# Shaping a minibinder against lysylphosphatidylglycerol synthetase

The target is lysylphosphatidylglycerol synthetase, possibly just one domain of it.

Target sequence: MARKTIVTLEDDLDGSKASETVIFAVDGTEYEIDLNDEHANELREALRRYTDAARKSSGSRGRSARKPSPNDAKAIRMWALDNGIQVNTRGRIQADVVEQYRAAH

Starting binder sequence: SSPDEDAEARRKLLVFIGAAIFRRQLREREAGLPPEVREENLALIRAYRRRLEAAPPEELERVFAEHLRRVRRRVRELRRARERAARANQ

Folding the sequences together gives this model.
Amino acid sequence: MARKTIVTLEDDLDGSKASETVIFAVDGTEYEIDLNDEHANELREALRRYTDAARKSSGSRGRSARKPSPNDAKAIRMWALDNGIQVNTRGRIQADVVEQYRAAH
Amino acid sequence: SSPDEDAEARRKLLVFIGAAIFRRQLREREAGLPPEVREENLALIRAYRRRLEAAPPEELERVFAEHLRRVRRRVRELRRARERAARANQ
């Protein structure tokens, strides 16, 4: 008697009926995940944001990464707030805060 | 999009991947167990997803790195099993 294999796909997040298997890679590691339509759409949307960000950074001829240098003050303030470091809200950022930012980056 | 929005998208993706990998590991172990184990595992997945969503970014990255190591081992095992099956059919 010939062997018959019946494959039933279950969604890897909630156990419902899966409609597809999605294959993707993160940091060079490939994943295979069975998903219903709702979860497959969620994954694709999250991956689209990643893909769009990568396309923007790779669109140059490899000469320069766009550094957010005109906005360094904003980045330093946000970093300081996230780390519990007191920083002025207006004017020039304190030099010791800038040094701490640079040492951490 | 801003760097903060990109970081938020990354966090959501890591939570999604981590929960999906965890669910798949539990499903592999459900075979031959009573049906109520499946329902308990689904509740564990929901609780796990909520915990990952609340985790600080550093903890989430650490959890994901651990899952990556396990997945890489699993992929190697599956590849070797497919090679053994192919030889058995020759």
């Amino acid at each position: 008697m010939a062997r018959k294999t019946i494959v039933t796909l279950e969604d890897d997040l909630d156990g419902s009926k899966a409609s597809e298997t999605v294959i993707f890679a993160v940091d060079g590691t490939e994943y295979e995940i069975d998903l219903n339509d709702e979860h497959a759409n969620e994954l694709r949307e999250a991956l689209r944001r990643y893909t769009d960000a990568a396309r923007k950074s790779s669109g140059s001829r490899g000469r320069s990464a766009r550094k957010p240098s005109p906005n360094d003050a904003k980045a330093i303030r946000m970093w300081a707030l996230d780390n519990g470091i007191q920083v002025n809200t207006r004017g020039r950022i304190q030099a010791d805060v800038v040094e701490q930012y640079r040492a951490a980056h | 999009s801003s760097p903060d929005e990109d970081a938020e998208a990354r966090r959501k993706l890591l939570v999604f991947i981590g929960a999906a990998i965890f669910r798949r590991q539990l499903r592999e172990r459900e075979a031959g167990l009573p049906p109520e184990v499946r329902e308990e595992n689904l509740a564990l997945i929901r609780a796990y997803r909520r915990r990952l969503e609340a985790a600080p970014p550093e903890e989430l990255e650490r959890v994901f790195a651990e899952h990556l190591r396990r997945v890489r081992r699993r992929v190697r095992e599956l590849r070797r099993a497919r090679e053994r099956a192919a030889r058995a059919n020759q």

Every structure and every verdict on binding here comes from computation, not from experiment.

## Helix 1 and its neighbours

The first mutant combines Ala20→Leu and Arg23→Pro in the binder's helix 1 with Arg49→Phe in helix 2. The starting design has no reliable placement on the target, so the old residues have no assignable contacts. The set is predicted to diminish binding, and the starting design remains the running best. The mutant is also unplaced. Proline lacks the backbone NH that a helix needs for hydrogen bonding, so it may be a liability here.

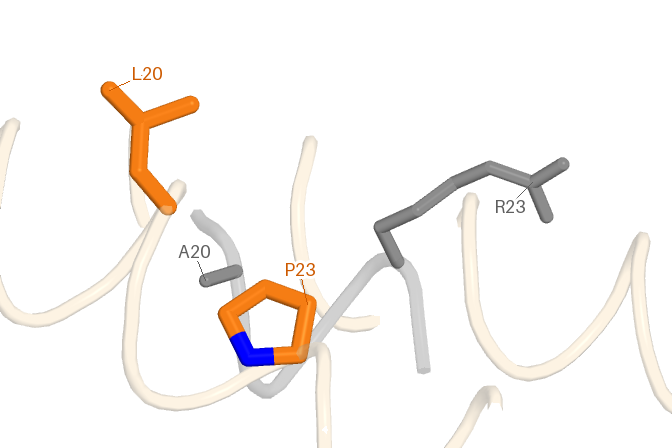
Binder mutations Ala20→Leu and Arg23→Pro, with old side chains gray and new ones orange; target residues, blue in close-ups, are too distant to appear here. Throughout, dashed lines are the polar contacts of just the one model drawn; the text counts only contacts that most of the models share.

Next come Asp4→Asn and Arg23→Phe in helix 1 and Val71→Ile in helix 3, again at positions with no known partners. Together they are predicted to be harmful. No dependable pose emerges, so contacts cannot explain the result.

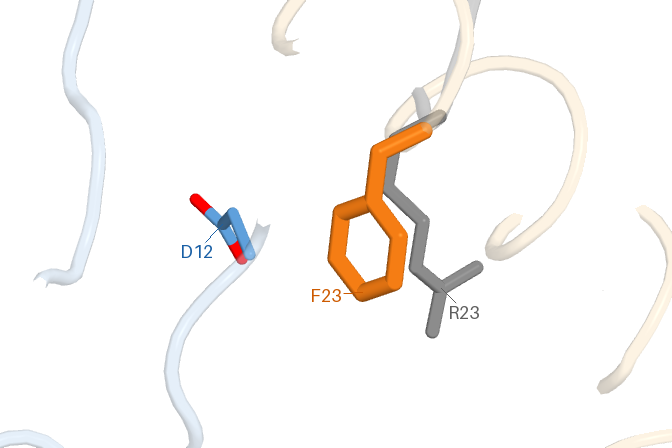
Binder mutation Arg23→Phe near target Asp12.

Asp4→Ile, Ala19→Tyr and Ala20→His all alter helix 1 of the unplaced starting design. The prediction is diminished binding, with the position on the target still uncertain. Two adjacent rings need much more room than two alanines, which makes crowding one possible cause.

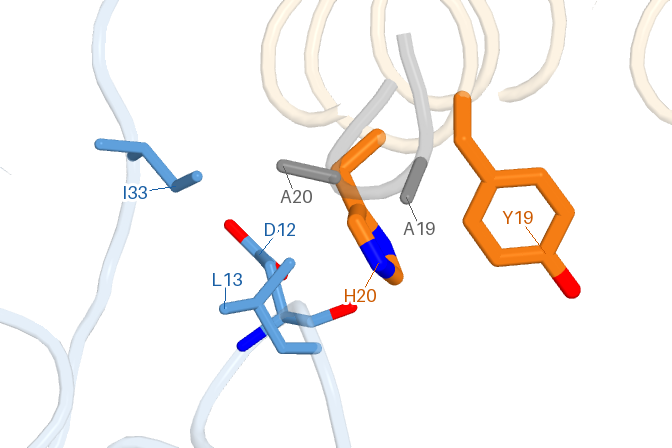
Binder mutations Ala19→Tyr and Ala20→His with target Asp12, Leu13 and Ile33.

Another mutant adds three aromatics where no contacts are established: Leu13→Phe and Arg27→Trp in helix 1, and Val75→Phe in helix 3. It is predicted to be harmful. The extra bulk may fit poorly, but there is no trustworthy pose to check this against.

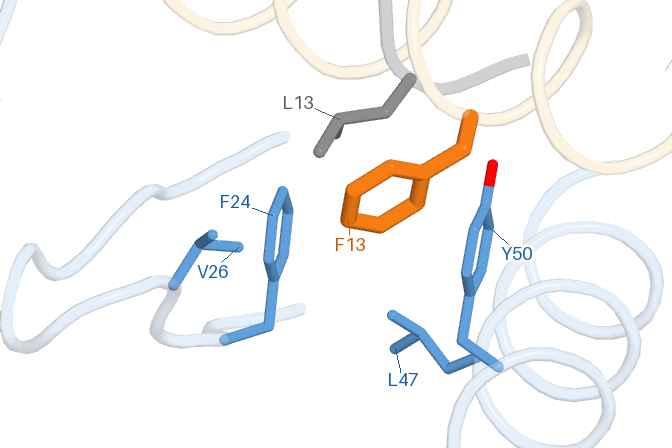
Binder mutation Leu13→Phe among target Phe24, Val26, Leu47 and Tyr50.

Arg24→Asn and Arg27→Ala remove two charges from helix 1, while Leu68→Thr makes helix 3 more polar. None of the old residues has a defined partner. The mutations are predicted to be harmless but bring no gain, and they are not kept. The binder still has no settled position.

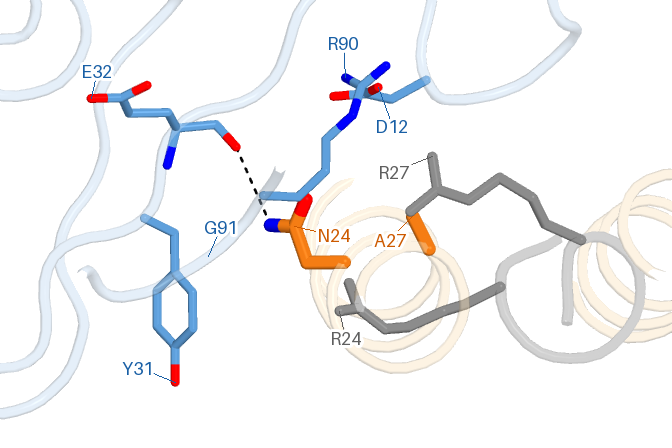
Binder mutations Arg24→Asn and Arg27→Ala with target Asp12, Tyr31, Glu32, Arg90 and Gly91.

Glu5→Leu, Asp6→Pro and Phe16→Ile change helix 1, whose contacts are still unknown. Predicted binding is essentially unchanged, so the running best stands. With neither design reliably docked, this says little about what these positions need in a formed interface.

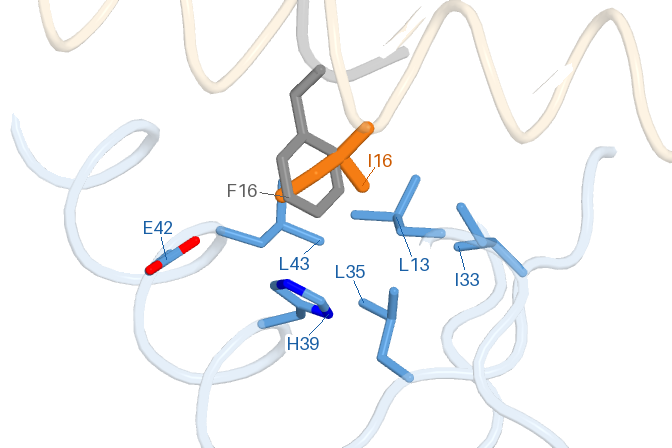
Binder mutation Phe16→Ile among target Leu13, Ile33, Leu35, His39, Glu42 and Leu43.

The same undocked helix then takes Glu5→Pro, Arg23→Pro and Arg27→Gln. This combination is predicted to diminish binding and yields no clear pose. As in the first mutant, a proline well inside the helix may distort it.

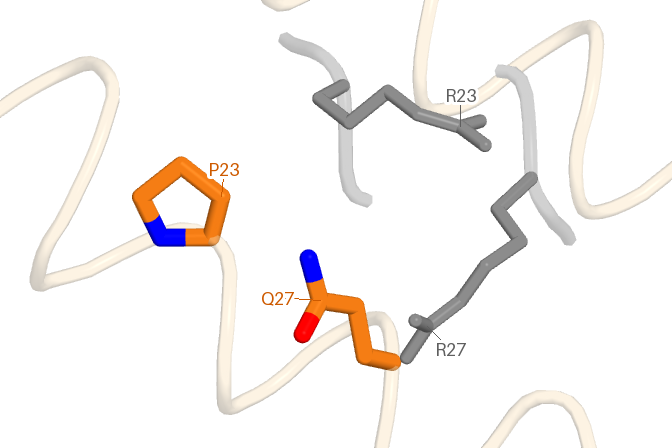
Binder mutations Arg23→Pro and Arg27→Gln, with no target residue near enough to draw.

Val15→Ile and Arg23→Leu in helix 1 come with Asn89→Ala at the end of helix 3, all replacing residues without assignable contacts. The mutant is predicted to boost binding greatly and becomes the running best, carrying all three mutations forward. The binder now docks: its Ile15 rests against target Leu13 and its Leu23 against target Asp12, while its Ala89 makes no lasting contact. A larger nonpolar surface on helix 1 may help seat it, though no single mutation can be credited.

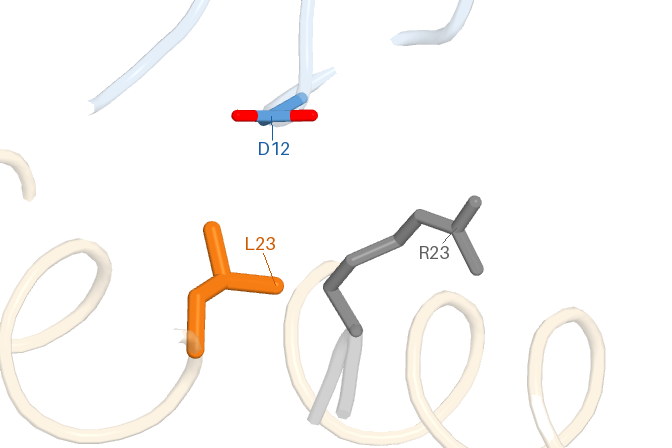
Binder mutation Arg23→Leu beside target Asp12, with the old binder laid onto the new pose.

## The target's acidic loop

Target residues Glu10 to Gly15 form a loop in which acidic side chains flank Leu13. The next mutant makes Leu23→Arg in the binder's helix 1, plus Arg38→Lys and Ile45→Arg in helix 2. In the running best, Leu23 lies against target Asp12, Arg38 has no steady partner, and Ile45 grazes target Asp12 and Leu13. The set is predicted to be harmful, and the pose becomes uncertain. Arginine would seem to suit an acidic loop, so the contacts leave this unexplained.

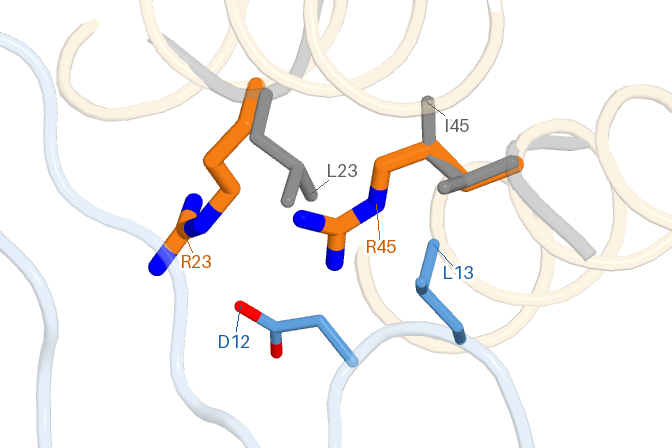
Binder mutations Leu23→Arg and Ile45→Arg, laid onto the earlier pose near target Asp12 and Leu13.

Leu23→Arg appears again, now with Glu36→Ser and Arg46→Lys in helix 2. Binder Leu23 touches target Asp12, and binder Glu36 has no regular contact. Binder Arg46 hydrogen-bonds to the backbone of target Asp11 and Asp12 and leans on target Leu13 and Asp14. Binding is predicted to diminish sharply, and no reliable pose remains. Lysine keeps the charge but is shorter and lacks arginine's broad guanidinium group, so it may fail to bridge those backbone atoms.

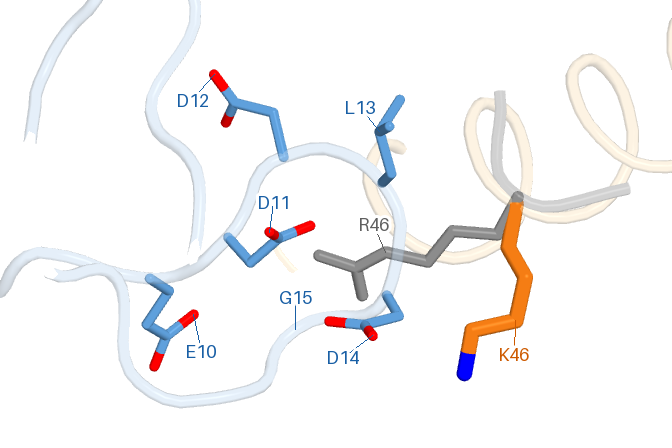
Binder mutation Arg46→Lys beside the target loop from Glu10 to Gly15.

Arg38→Lys, Leu44→Arg and Ile45→Arg all fall in helix 2. Of the old residues, only Ile45 reaches the target, brushing its Asp12 and Leu13. This mutant is predicted to be very harmful, and it loses its defined placement. Simply adding positive charge near the loop appears insufficient, and losing two nonpolar residues may unsettle the binder's own packing.

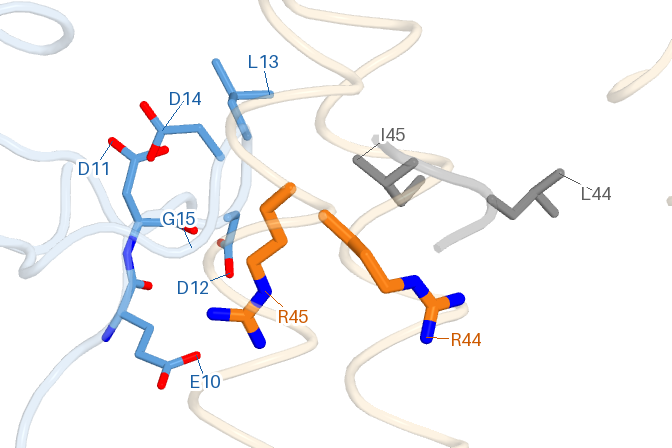
Binder mutations Leu44→Arg and Ile45→Arg, laid onto the earlier pose beside target Glu10 to Gly15.

Leu13→Gln, Arg46→Lys and Arg49→Phe each replace a contact residue. Binder Leu13 nestles against Ala46, Leu47 and Tyr50 of a target helix, and binder Arg46 holds the loop's backbone. Binder Arg49 lies along target Leu13 and hydrogen-bonds to its backbone. The prediction is greatly diminished binding, with no dependable pose. Any of the three could contribute: glutamine puts a polar group on a nonpolar patch, lysine has less reach, and the phenylalanine side chain cannot donate the hydrogen bond.

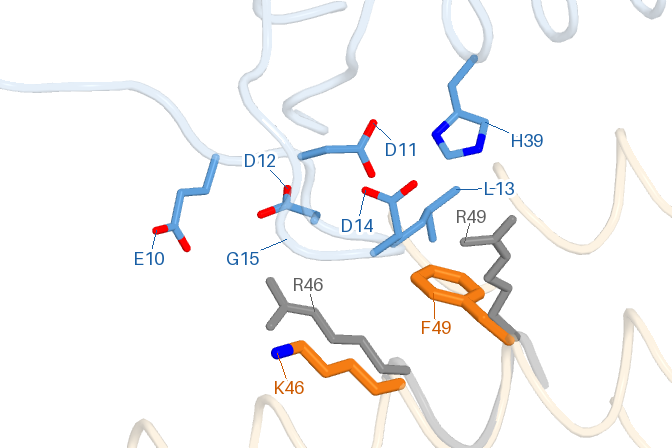
Binder mutations Arg46→Lys and Arg49→Phe, laid onto the earlier pose with target Glu10 to Gly15 and His39.

Leu23→Arg and Ile45→Arg are next combined with Ala31→Glu, in a binder loop. Beforehand, binder Leu23 contacts target Asp12, binder Ile45 skims target Asp12 and Leu13, and binder Ala31 has no steady partner. The trio is predicted to be very helpful, and all three mutations pass into the new running best.

The pose shifts. Binder Arg23 forms salt bridges with target Asp12, Glu32 and Asp34 and lies against target Ile33, while binder Arg45 also pairs with target Asp12. Binder Ile17 gains target Val26 and Tyr31, and binder Ala20 meets that tyrosine too. In exchange, binder Asp6 loses its salt bridge to target Arg49, and binder Arg24 leaves target Thr29 and Tyr31.

Charge pairing plausibly helps, yet the same two arginines are predicted to be harmful alongside Arg38→Lys. The difference lies in keeping binder Arg38, which now pairs with target Glu10, in adding Glu31, which makes no consistent target contact, or in both.

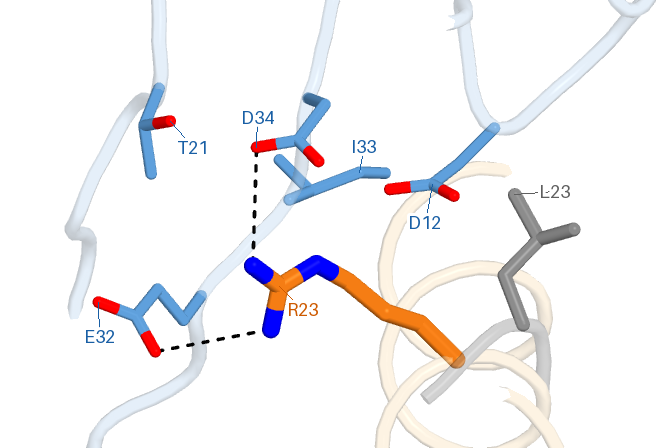
Binder mutation Leu23→Arg with target Asp12, Thr21, Glu32, Ile33 and Asp34, the old binder laid onto the new pose.

## The edges of the interface

Leu26→Asn in helix 1 joins Arg69→Ala and Val75→Ala in helix 3. None of the old residues steadily touches the target. The mutant is predicted to diminish binding severely, and it no longer docks reliably. Direct contacts offer no explanation, but binder Leu26 and Val75 may help hold the helices together.

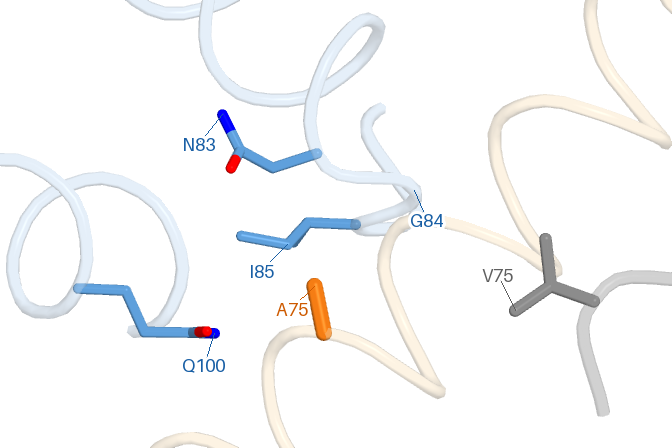
Binder mutation Val75→Ala, laid onto the earlier pose with target Asn83, Gly84, Ile85 and Gln100.

Leu42→Val in helix 2 comes with Ala65→Gln and Arg72→Lys in helix 3. Of the three, only Leu42 engages the target, at its Asp14 and Gly15. These mutations are predicted to be very harmful. None of the new residues holds a target contact, and binder Arg23 slips off target Ile33. Valine is probably too short to reach the loop, although the helix 3 mutations may share the blame.

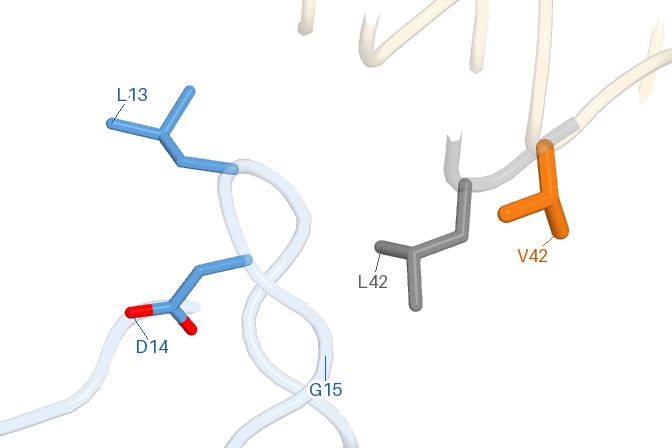
Binder mutation Leu42→Val beside target Leu13, Asp14 and Gly15.

## The nonpolar pocket and its surroundings

The next mutant carries Glu5→Ile and Phe16→Met in helix 1 and Glu61→Asp in helix 3. Binder Phe16 sits in a pocket formed by target Leu13, Leu35, His39, Glu42 and Leu43. Binder Glu5 just reaches target Arg49, and binder Glu61 has no stable contact. Binding is predicted to diminish. Binder Ile5 now rests on target Arg49, and binder Met16 stays in the pocket, trading target Glu42 for Ile33, which binder Arg23 no longer touches. A flexible methionine may fill the space less well than a flat ring.

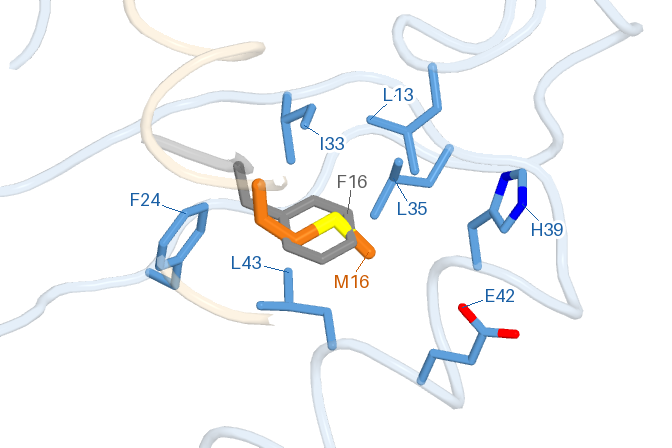
Binder mutation Phe16→Met among target Leu13, Phe24, Ile33, Leu35, His39, Glu42 and Leu43.

Phe16→Tyr, Arg23→Trp and Leu42→Glu replace the pocket residue, the arginine with three salt bridges, and the leucine against target Asp14 and Gly15. The combination is predicted to be highly harmful, leaving no credible pose. Each mutation has a plausible cost: tyrosine may bury a hydroxyl, tryptophan cannot form salt bridges, and glutamate brings negative charge to an acidic loop.

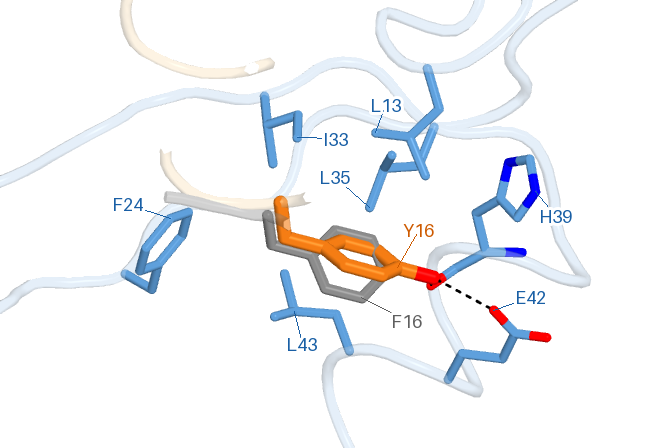
Binder mutation Phe16→Tyr among target Leu13, Phe24, Ile33, Leu35, His39, Glu42 and Leu43.

Arg45→Phe in helix 2 is combined with Phe64→Met and Leu68→Val in helix 3. Binder Arg45 pairs with target Asp12, and binder Leu68 presses on target Leu81, which binder Phe64 only grazes. This mutant is predicted to diminish binding greatly, and its placement is uncertain. Loss of the salt bridge is a likely contributor, perhaps along with looser packing around helix 3.

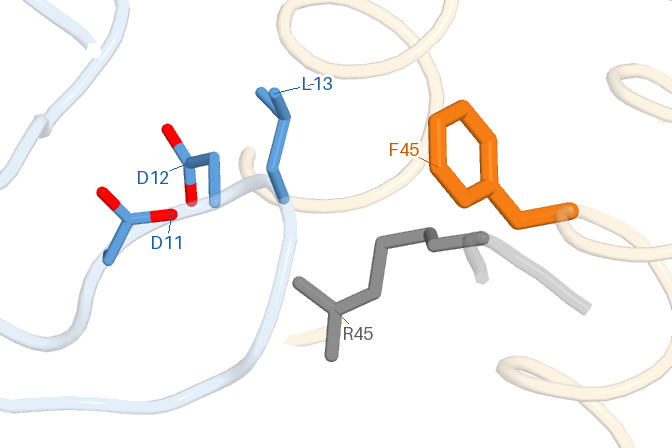
Binder mutation Arg45→Phe beside target Asp11, Asp12 and Leu13.

## The whole interface

The best design overall is the running best produced by Leu23→Arg, Ala31→Glu and Ile45→Arg, and it is predicted to bind far better than the start. Because binder position 23 has returned to arginine, the net mutations are Val15→Ile, Ala31→Glu, Ile45→Arg and Asn89→Ala.

Final binder sequence: SSPDEDAEARRKLLIFIGAAIFRRQLREREEGLPPEVREENLALRRAYRRRLEAAPPEELERVFAEHLRRVRRRVRELRRARERAARAAQ

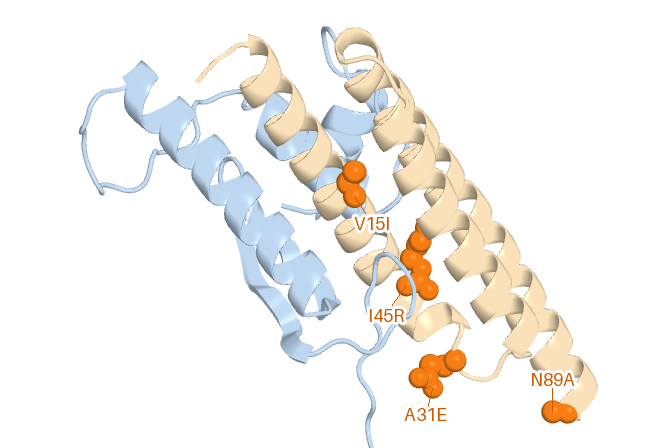
The final complex, with the target pale blue, the binder pale orange and the side chains that differ from the start as orange spheres.

The predictions favor a nonpolar face on the binder's helix 1. Its Phe16 fills the pocket, its Leu13 meets target Ala46, Leu47 and Tyr50, and its Ile15 covers target Leu13. Binder Ile17, Ala20 and Ile21 gather around target Tyr31. On the other helices, leucines at 42 and 68 reach the target's loop and its Leu81, respectively.

Around this face, the predictions favor well-placed arginines. Binder Arg23 bridges target Asp12, Glu32 and Asp34, while binder Arg27, Arg38 and Arg45 pair with target Asp34, Glu10 and Asp12, respectively. In the final pose, binder Arg46 hydrogen-bonds to the backbone of target Asp14, and binder Arg49 to target His39.

Every mutant changes three residues, so warnings about single positions are inferences. With that limit, the predictions disfavor proline in the middle of the binder's helix 1, lysine in place of its Arg38 or Arg46, methionine or tyrosine at 16, a polar residue at 13, a shorter or acidic one at 42, and phenylalanine at 45 or 49. They also favor keeping nonpolar binder residues such as Leu26 and Val75, which may support the interface without steadily touching the target.